# Editing an antibody Fv against a copper amine oxidase N-terminal domain protein

The target was a copper amine oxidase N-terminal domain-containing protein from Paenibacillus macquariensis, possibly just one domain of it. Its binding site spanned several strands and their adjoining loops.

Target sequence: MSFNGNTMVPFRELFETYGATVDWDSNTQTVTAVKDTTKIVLMLESQVAYLNDKEYRLIQAPFLEDNHMLVNLRFISESLGAKVSYNKEPKPTVYISWNQS

Starting Fv, VH and VL: VH: EVQLQQSGAELVKPGASVKLSCTSSGFTITESLIQWVKQRPEEGLEWIGRIIPVSGITKYDPKFQGKATITVDTSSNTAYLQLNSLTSEDTALYYCTRFDLLRRPSLQYWGQGTLVTVSA VL: DIQMTQSPASLSASVGETVTITCRASGNINNYLSWFQQKQGKSPQLLVYSASKLVDGVPSRFSGSGSGTQYSLKINSLQPEDFGTYYCQHNYNFLRTFGGGTKLEIK

In silico complex, binder last:
């Protein structure tokens, strides 16, 4: 799904695909994803996320659609050490690759 | 040590407004979720709303939409609750409370409460 | 808006007894339920979150359980410091609503 020129995907499937552990903190209603030494904290409707405790401004805040929290694919994937590329042809396809040991 | 220090008791007239403060020490308020909770005498707890100071976004219980406004001044580590058009039903003890956004498990801290009394 | 019905409103018990406090939600809240303790003259304190997870430092004699619309807080072997008022709260869909409270008094 694209929104404001950004690919947005359900957060749990994305993080689990990258082998990150995912935690929903009901006390703060935030998502924490951890892979290796990388920690991401995301909050619904907030254009500020945390990457390793540092503030990062997102182009698109996480949002709900059909009771799923959608997150920015490129930011999350690249923060977790993946490369993201996109081809329109022959059909719109997002490529995600791992180059890490 | 983490502490939330709330402003002193208020005695106000019906129809007026009041602005309560909640000052943080022992942490930077931008690492927090800040909430306000109302407790009337002999009554239970009511959630008013919350702010995420780092982005400034808020959520309110519908009962408090238009009644309450939550703001923050990050340079002074202080959150505020403004209550408008006060009536006797607004006479209550008001708590601020904080969760840590960055640490797990997220610990919760409470201020001491501020008593607001609305009296003619 | 999901309403919380907490019961009983008050309860008398002796030290050493086991008590159970219940909360019912008007709709499914998917275990997004917390329990708070408020002692006389003090601020509330979080005891249990996500229906069954204890906050660090909370004695293991406290336990939360339930799912869907029905939730319980159980206190085994009551201690003198356990008396006070207990509140449930849902935090489903970014709103938070407290139950009416249960005043737990020493018999």
């Amino acid at each position: 799904m694209s929104f404001n020129g950004n690919t947005m995907v359900p957060f749990r499937e994305l993080f689990e695909t990258y082998g990150a552990t995912v935690d929903w903190d009901s006390n703060t209603q935030t998502v924490t994803a951890v892979k290796d030494t990388t920690k991401i904290v995301l909050m619904l409707e907030s254009q500020v996320a945390y990457l390793n405790d540092k503030e990062y401004r997102l182009i698109q805040a996480p949002f709900l659609e059909d009771n799923h929290m959608l997150v920015n694919l490129r930011f999350i994937s690249e923060s977790l050490g993946a490369k993201v590329s996109y081809n329109k042809e022959p059909k719109p396809t997002v490529y995600i690759s791992w180059n890490q040991s | 040590e983490v502490q939330l220090q709330q402003s002193g008791a208020e005695l106000v007239k019906p129809g007026a407004s009041v602005k309560l403060s909640c000052t943080s020490s022992g942490f930077t308020i931008t690492e927090s979720l800040i909430q306000w909770v109302k407790q009337r005498p002999e009554e239970g707890l009511e959630w008013i709303g919350r702010i995420i100071p780092v982005s400034g976004i808020t959520k309110y219980d519908p009962k408090f939409q238009g009644k309450a406004t939550i703001t923050v001044d990050t340079s002074s580590n202080t959150a505020y609750l403004q209550l408008n058009s006060l009536t006797s039903e607004d006479t209550a003890l008001y708590y601020c409370t904080r969760f840590d956004l960055l640490r797990r498990p997220s610990l919760q801290y409470w201020g001491q409460g501020t008593l607001v009394t609305v009296s003619a | 808006d999901i309403q919380m019905t907490q019961s009983p409103a008050s309860l008398s018990a002796s030290v050493g007894e086991t008590v159970t406090i219940t909360c019912r939600a008007s709709g499914n809240i998917n275990n997004y339920l917390s329990w708070f303790q408020q002692k006389q003259g003090k601020s509330p304190q979080l005891l249990v979150y996500s229906a069954s997870k204890l906050v660090d430092g909370v004695p293991s004699r406290f336990s939360g359980s339930g799912s869907g619309t029905q939730y319980s807080l159980k206190i085994n072997s009551l201690q003198p410091e356990d008396f006070g008022t207990y509140y449930c709260q849902h935090n489903y869909n970014f709103l938070r609503t407290f139950g009416g409270g249960t005043k737990l008094e020493i018999k």

The site combined a polar stretch, target D23 to T30, with hydrophobic M43, V48 and Y50 and acidic E45, D53 and E55. Numbering ran sequentially along each chain, without an antibody scheme.

All structures and effects on binding were computational estimates, untested by experiment. Each variant was compared with the parent sequence, the best design up to that point.

## Variant 1: VH I52→L, VH R104→N and VL R96→N

VH I52 lay against target M43, and VL R96 hydrogen-bonded to the target N27 backbone. VH R104 formed salt bridges with target D23 and D25 and hydrogen bonds with T30 and T32.

Computed binding went down, and no reliable complex emerged. Short, neutral asparagines probably could not replace the arginines' reach and charge, although no edit was isolated.

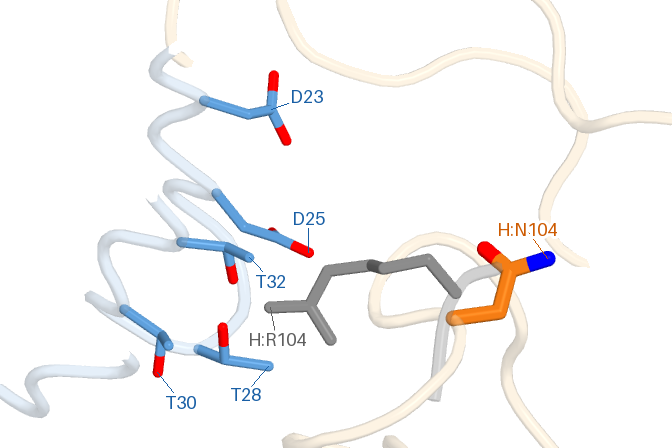
VH R104→N, with the old side chain gray, the new one orange, and target D23, D25, T30 and T32 blue. In every panel, a dashed line is a polar contact in that particular model; the text counts only contacts that most of the models share.

## Variant 2: VH T30→R, P53→A and S55→A

VH T30 made a backbone hydrogen bond to target Y50, while VH P53 had no steady partner. VH S55 hydrogen-bonded to target S46 and touched V48.

The variant came out ahead in the prediction and became the parent sequence. VH R30 formed a salt bridge with target E55, VH A55 rested on target S46, and VH A53 remained unengaged. The new charge pair was a plausible cause, though the alanines may have contributed.

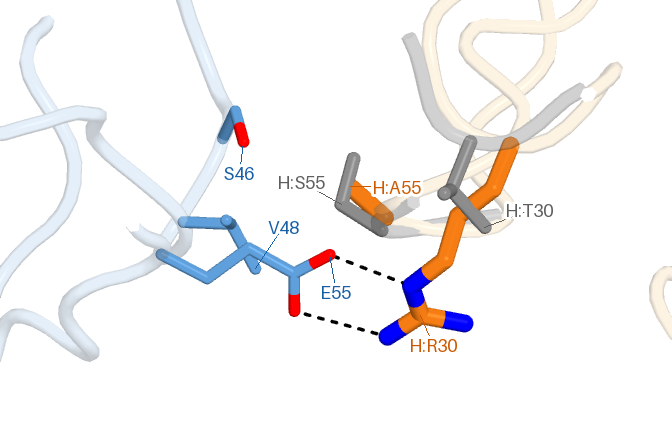
VH T30→R and S55→A beside target S46, V48 and E55.

## Variant 3: VH L102→K and R104→K

In CDR-H3, VH L102 touched target Y50 and made a backbone hydrogen bond to K39. VH R104 lay against target D25 and bonded to T30 and T32.

The pair was predicted to be harmful. VH K102 and K104 formed salt bridges with target D53 and D25, respectively, but the bonds to K39 and T32 disappeared. Added charge pairs apparently did not repay those losses.

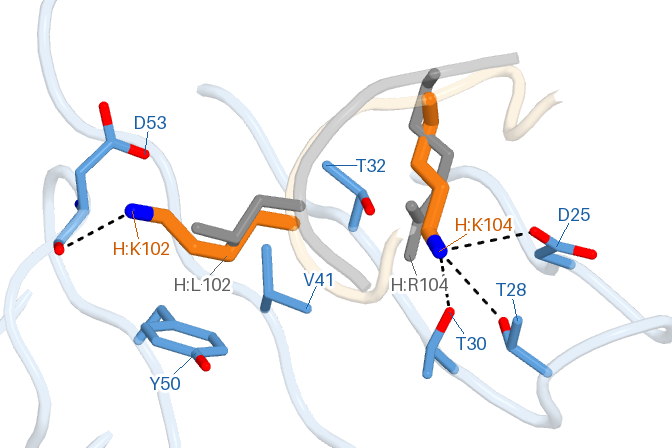
VH R104→K and L102→K with target D25, T30, Y50 and D53.

## Variant 4: VH V54→I, VL Y92→Q and VL F94→P

VH V54 contacted target V48 and E55, and VL Y92 grazed target N67. VL F94 covered target Q29, L44, E45 and L64.

By the model, this variant was less likely to bind. VH I54 added target Y50, VL Q92 brushed target Q29, and VL P94 kept only Q29. Proline may have constrained CDR-L3 while offering no polar group to offset the lost packing.

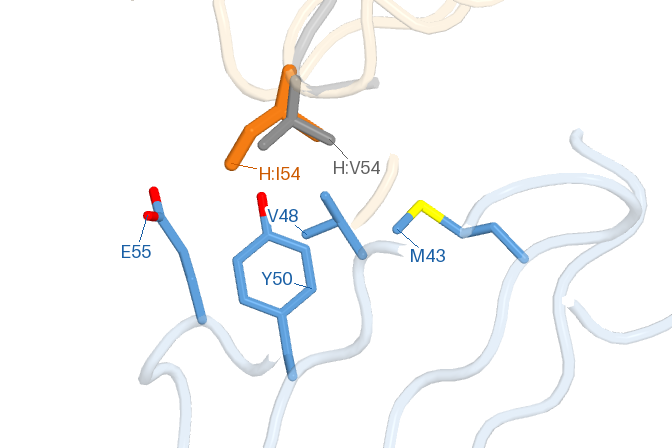
VH V54→I among target M43, V48, Y50 and E55.

## Variant 5: VL Y32→L and Y92→R

VL Y32 rested on target S26, while VL Y92 scarcely reached target N67.

The edits were predicted to be harmless but were not retained. Both replacements only brushed those same partners, suggesting that neither ring was essential.

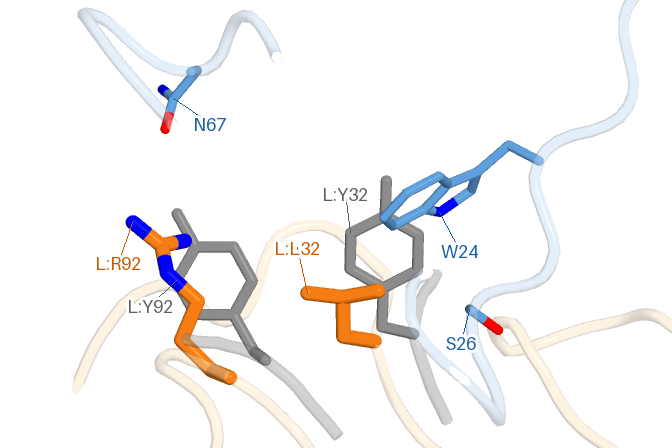
VL Y32→L and Y92→R near target W24, S26 and N67.

## Variant 6: VH I52→W and L102→W

VH I52 grazed target M43 and L44, and VH L102 engaged target K39 and Y50.

This variant fell behind in the prediction. VH W52 settled against target T28 and M43, while VH W102 kept target Y50 but lost the K39 bond. VH V54 and I57 also lost contacts, so the bulky rings may have displaced their neighbors.

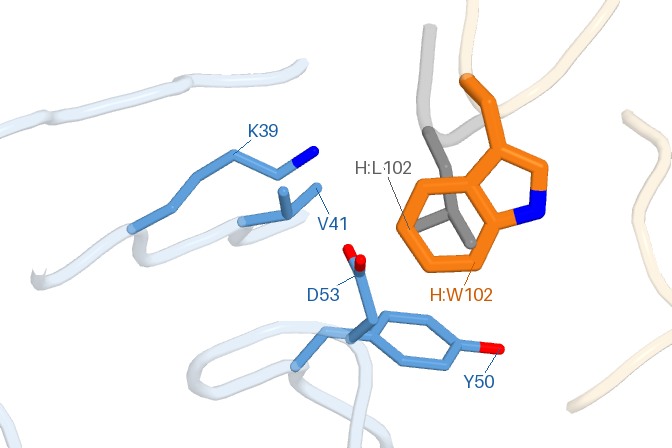
VH L102→W with target K39, V41, Y50 and D53.

## Variant 7: VH L33→T and VL Y92→R

VH L33, in CDR-H1, sat against target T28, and VL Y92 lightly touched target N67.

Computed binding dropped sharply, leaving no dependable pose. Because VL Y92→R had been tolerated in variant 5, the likelier cause was replacing leucine's hydrophobic packing with a smaller, polar threonine.

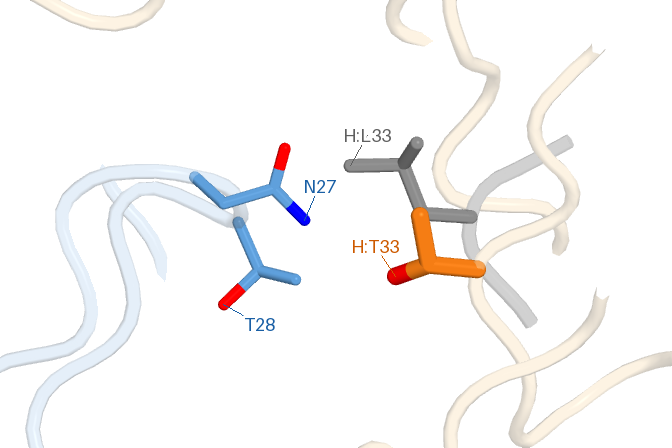
VH L33→T beside target N27 and T28.

## Variant 8: VH L102→V and VL Y49→R

VH L102 contacted target K39 and Y50, while framework residue VL Y49 skimmed target N27.

Computed binding held about level, and the parent sequence stayed. VH V102 preserved the backbone bond and VL R49 paired with target D23, but packing lost at VH V54, I57 and R104 may have canceled any gain.

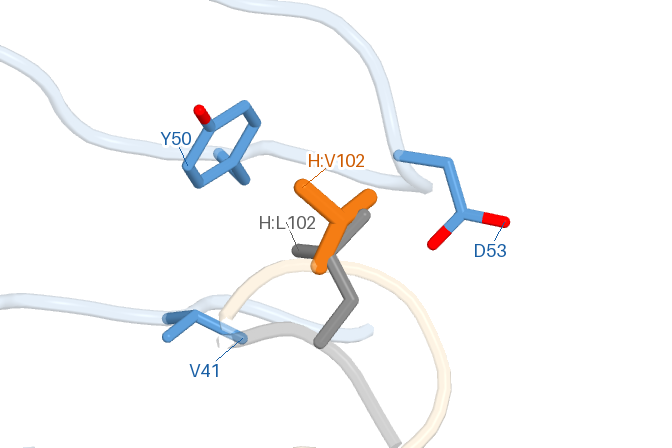
VH L102→V near target V41, Y50 and D53.

## Variant 9: VH K59→Y and F99→M

VH K59 formed a salt bridge with target E45, and VH F99 lay across target N27 and T28.

The prediction hardly moved, so neither edit was kept. VH M99 preserved the packing, whereas VH Y59 found no steady partner. The salt bridge seemed dispensable, or was offset by gains such as a bond from VH R50 to target Q29.

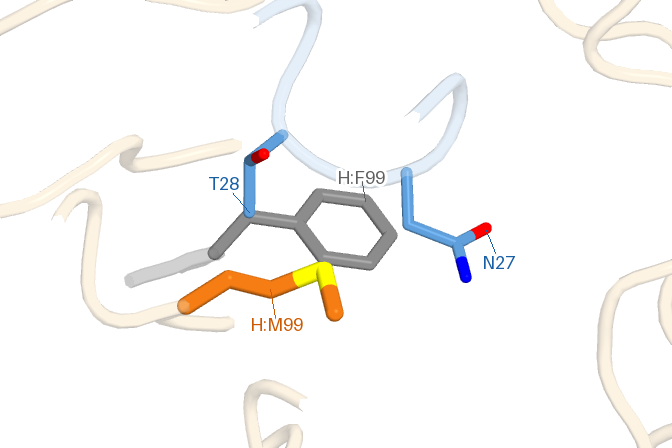
VH F99→M with target N27 and T28.

## Variant 10: VH L33→N, VL S34→G and VL S50→L

VH L33 touched target T28, VL S34 grazed target N27, and VL S50 hydrogen-bonded to target S26.

The combination was predicted to be very harmful and could not be placed reliably. A polar residue at VH 33 was again suspect, although removing the VL S50 hydroxyl could also have mattered.

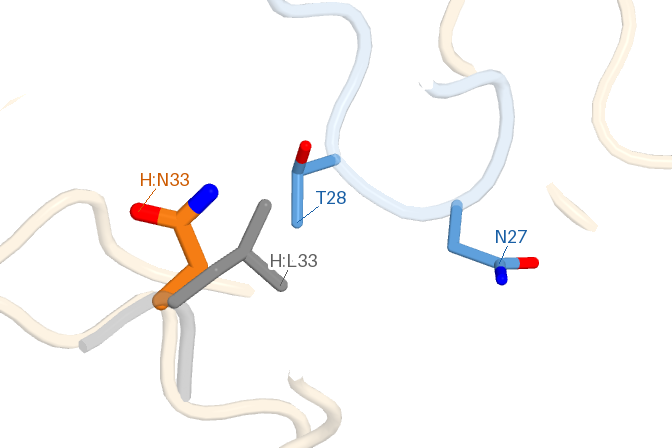
VH L33→N, overlaid on the parent sequence's pose, near target N27 and T28.

## Variant 11: VH V54→K, VH A55→L and VL F94→K

VH V54 and A55 lay along target V48, E55 and S46. VL F94 spanned target Q29, L44, E45 and L64.

The model made this variant far less likely to bind and gave no trustworthy pose. Despite the nearby acids, lysine may have been poorly suited to partly hydrophobic surfaces, or leucine too large beside target S46.

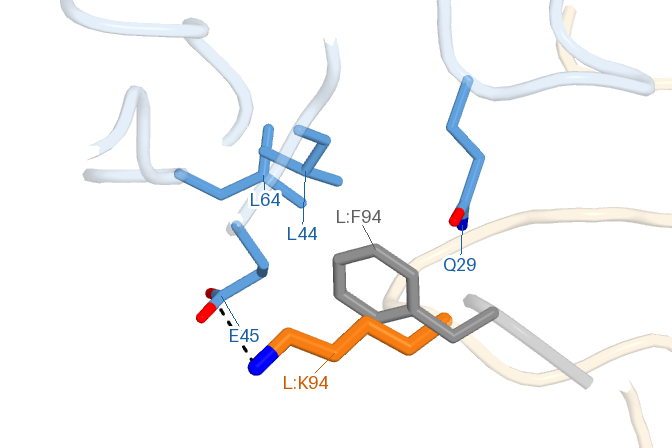
VL F94→K with target Q29, L44, E45 and L64.

## Variant 12: VH E31→K, VH L102→I and VL Y49→L

VH E31 and VL Y49 made glancing contacts with target Y50 and N27, respectively. VH L102 engaged target K39 and Y50.

The variant came out far behind in the prediction, with no credible pose. The known contacts did not explain so large a loss.

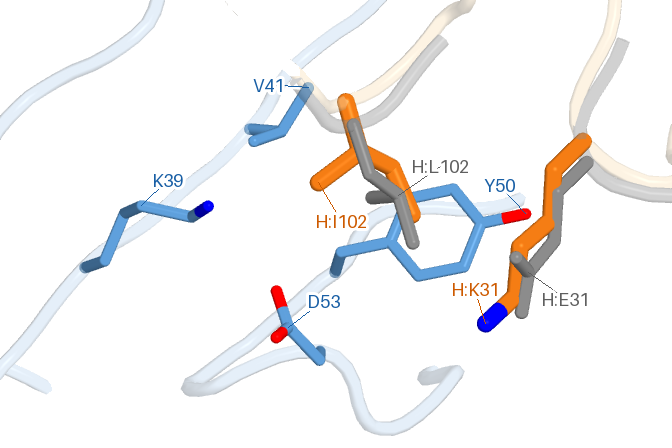
VH L102→I and E31→K near target K39, V41, Y50 and D53.

## Variant 13: VL N91→S and N93→G

In CDR-L3, VL N91 hydrogen-bonded to the target S26 backbone, while VL N93 had no stable contact.

Computed binding went up, and both edits entered the parent sequence. VL S91 bonded to target S26 and N27, and the VL G93 backbone to target Q29. Smaller residues, including flexible glycine, probably let the loop fit more closely.

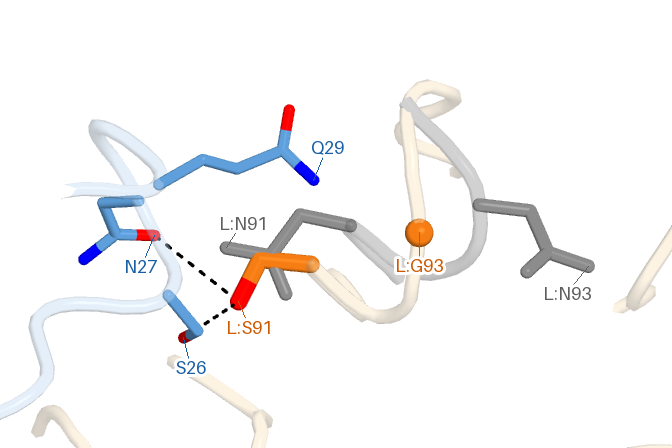
VL N91→S and N93→G beside target S26, N27 and Q29.

## Variant 14: VH S106→L and VL F94→D

VH S106 only brushed target D25 and T28, while VL F94 rested on target Q29, L44 and E45.

The pair was predicted to be helpful and was carried forward. VH L106 packed against target D25 and N27, and VL D94 hydrogen-bonded to target Q29. Elsewhere, VL K53 gained a salt bridge with target D23. Together these apparently outweighed placing aspartate near negatively charged target E45.

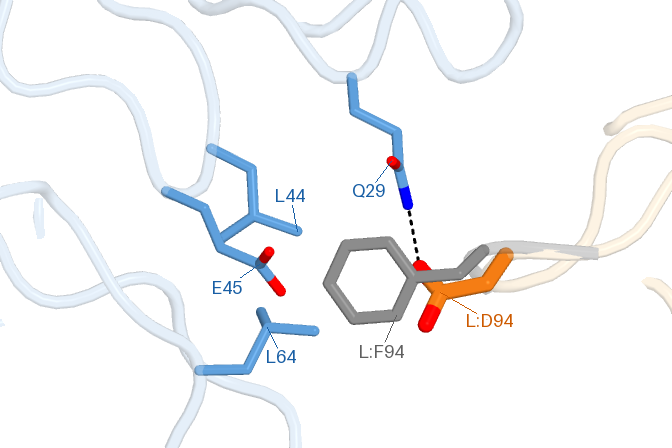
VL F94→D with target Q29, L44, E45 and L64.

## Variant 15: VH E31→R and VL S91→N

VH E31 grazed target Y50, and VL S91 bonded to target S26 and touched N27.

Predicted binding was essentially unchanged, and the parent sequence stood. VH R31 lay against target Y50, and VL N91 bonded to target S26 and N27. Tolerance of this reversal hinted that glycine had mattered more in variant 13.

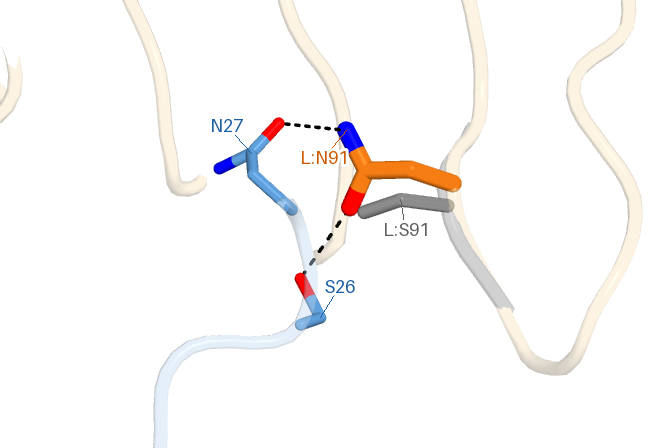
VL S91→N beside target S26 and N27.

## Variant 16: VH E31→R and I57→V

VH E31 skimmed target Y50, while VH I57 contacted target E45 and S46.

The variant finished about level in the prediction and was not adopted. VH R31 again met target Y50, while VH V57 kept only target E45. Small gains and losses probably balanced.

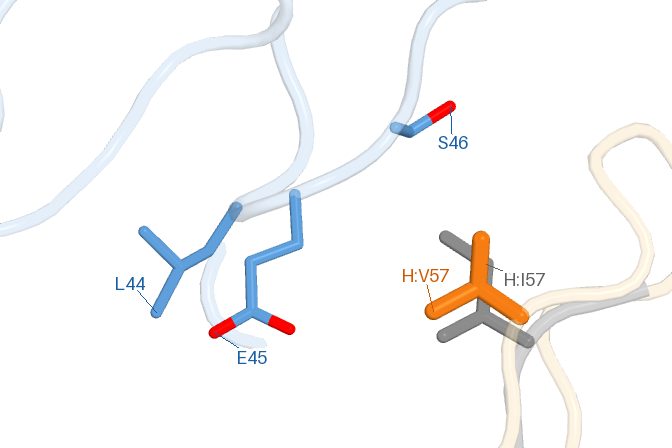
VH I57→V near target L44, E45 and S46.

## The resulting design and the target's preferences

Variant 14 was the best overall, combining VH T30→R, P53→A, S55→A and S106→L with VL N91→S, N93→G and F94→D. It came out far ahead of the start in the prediction, with moderate confidence in its modeled interface.

Final Fv: VH: EVQLQQSGAELVKPGASVKLSCTSSGFTIRESLIQWVKQRPEEGLEWIGRIIAVAGITKYDPKFQGKATITVDTSSNTAYLQLNSLTSEDTALYYCTRFDLLRRPLLQYWGQGTLVTVSA VL: DIQMTQSPASLSASVGETVTITCRASGNINNYLSWFQQKQGKSPQLLVYSASKLVDGVPSRFSGSGSGTQYSLKINSLQPEDFGTYYCQHSYGDLRTFGGGTKLEIK

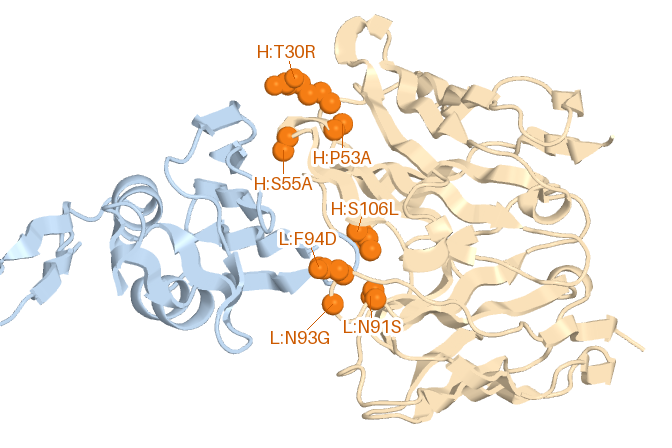
The final complex, with the target pale blue, the binder pale orange and side chains changed from the start as orange spheres.

The predictions favored hydrophobic packing around target D25 to T28, supplied by leucines at VH 33 and 106 and phenylalanine or methionine at VH 99. They also favored hydrogen bonds to target Q29 from VL G93 and D94, and arginines at VH 30 for target E55, VH 104 for target T28 and VL 96 for the target loop backbone. Modest hydrophobic residues suited the strands: valine at VH 54, and leucine or valine at VH 102.

Because edits came in groups, individual preferences remained inferences. The predictions disfavored variants with polar residues at VH 33, replacements for VH R104, tryptophans at VH 52 and 102, proline at VL 94, or lysine at VH 54, VH 102 or VL 94, even with a target acid nearby.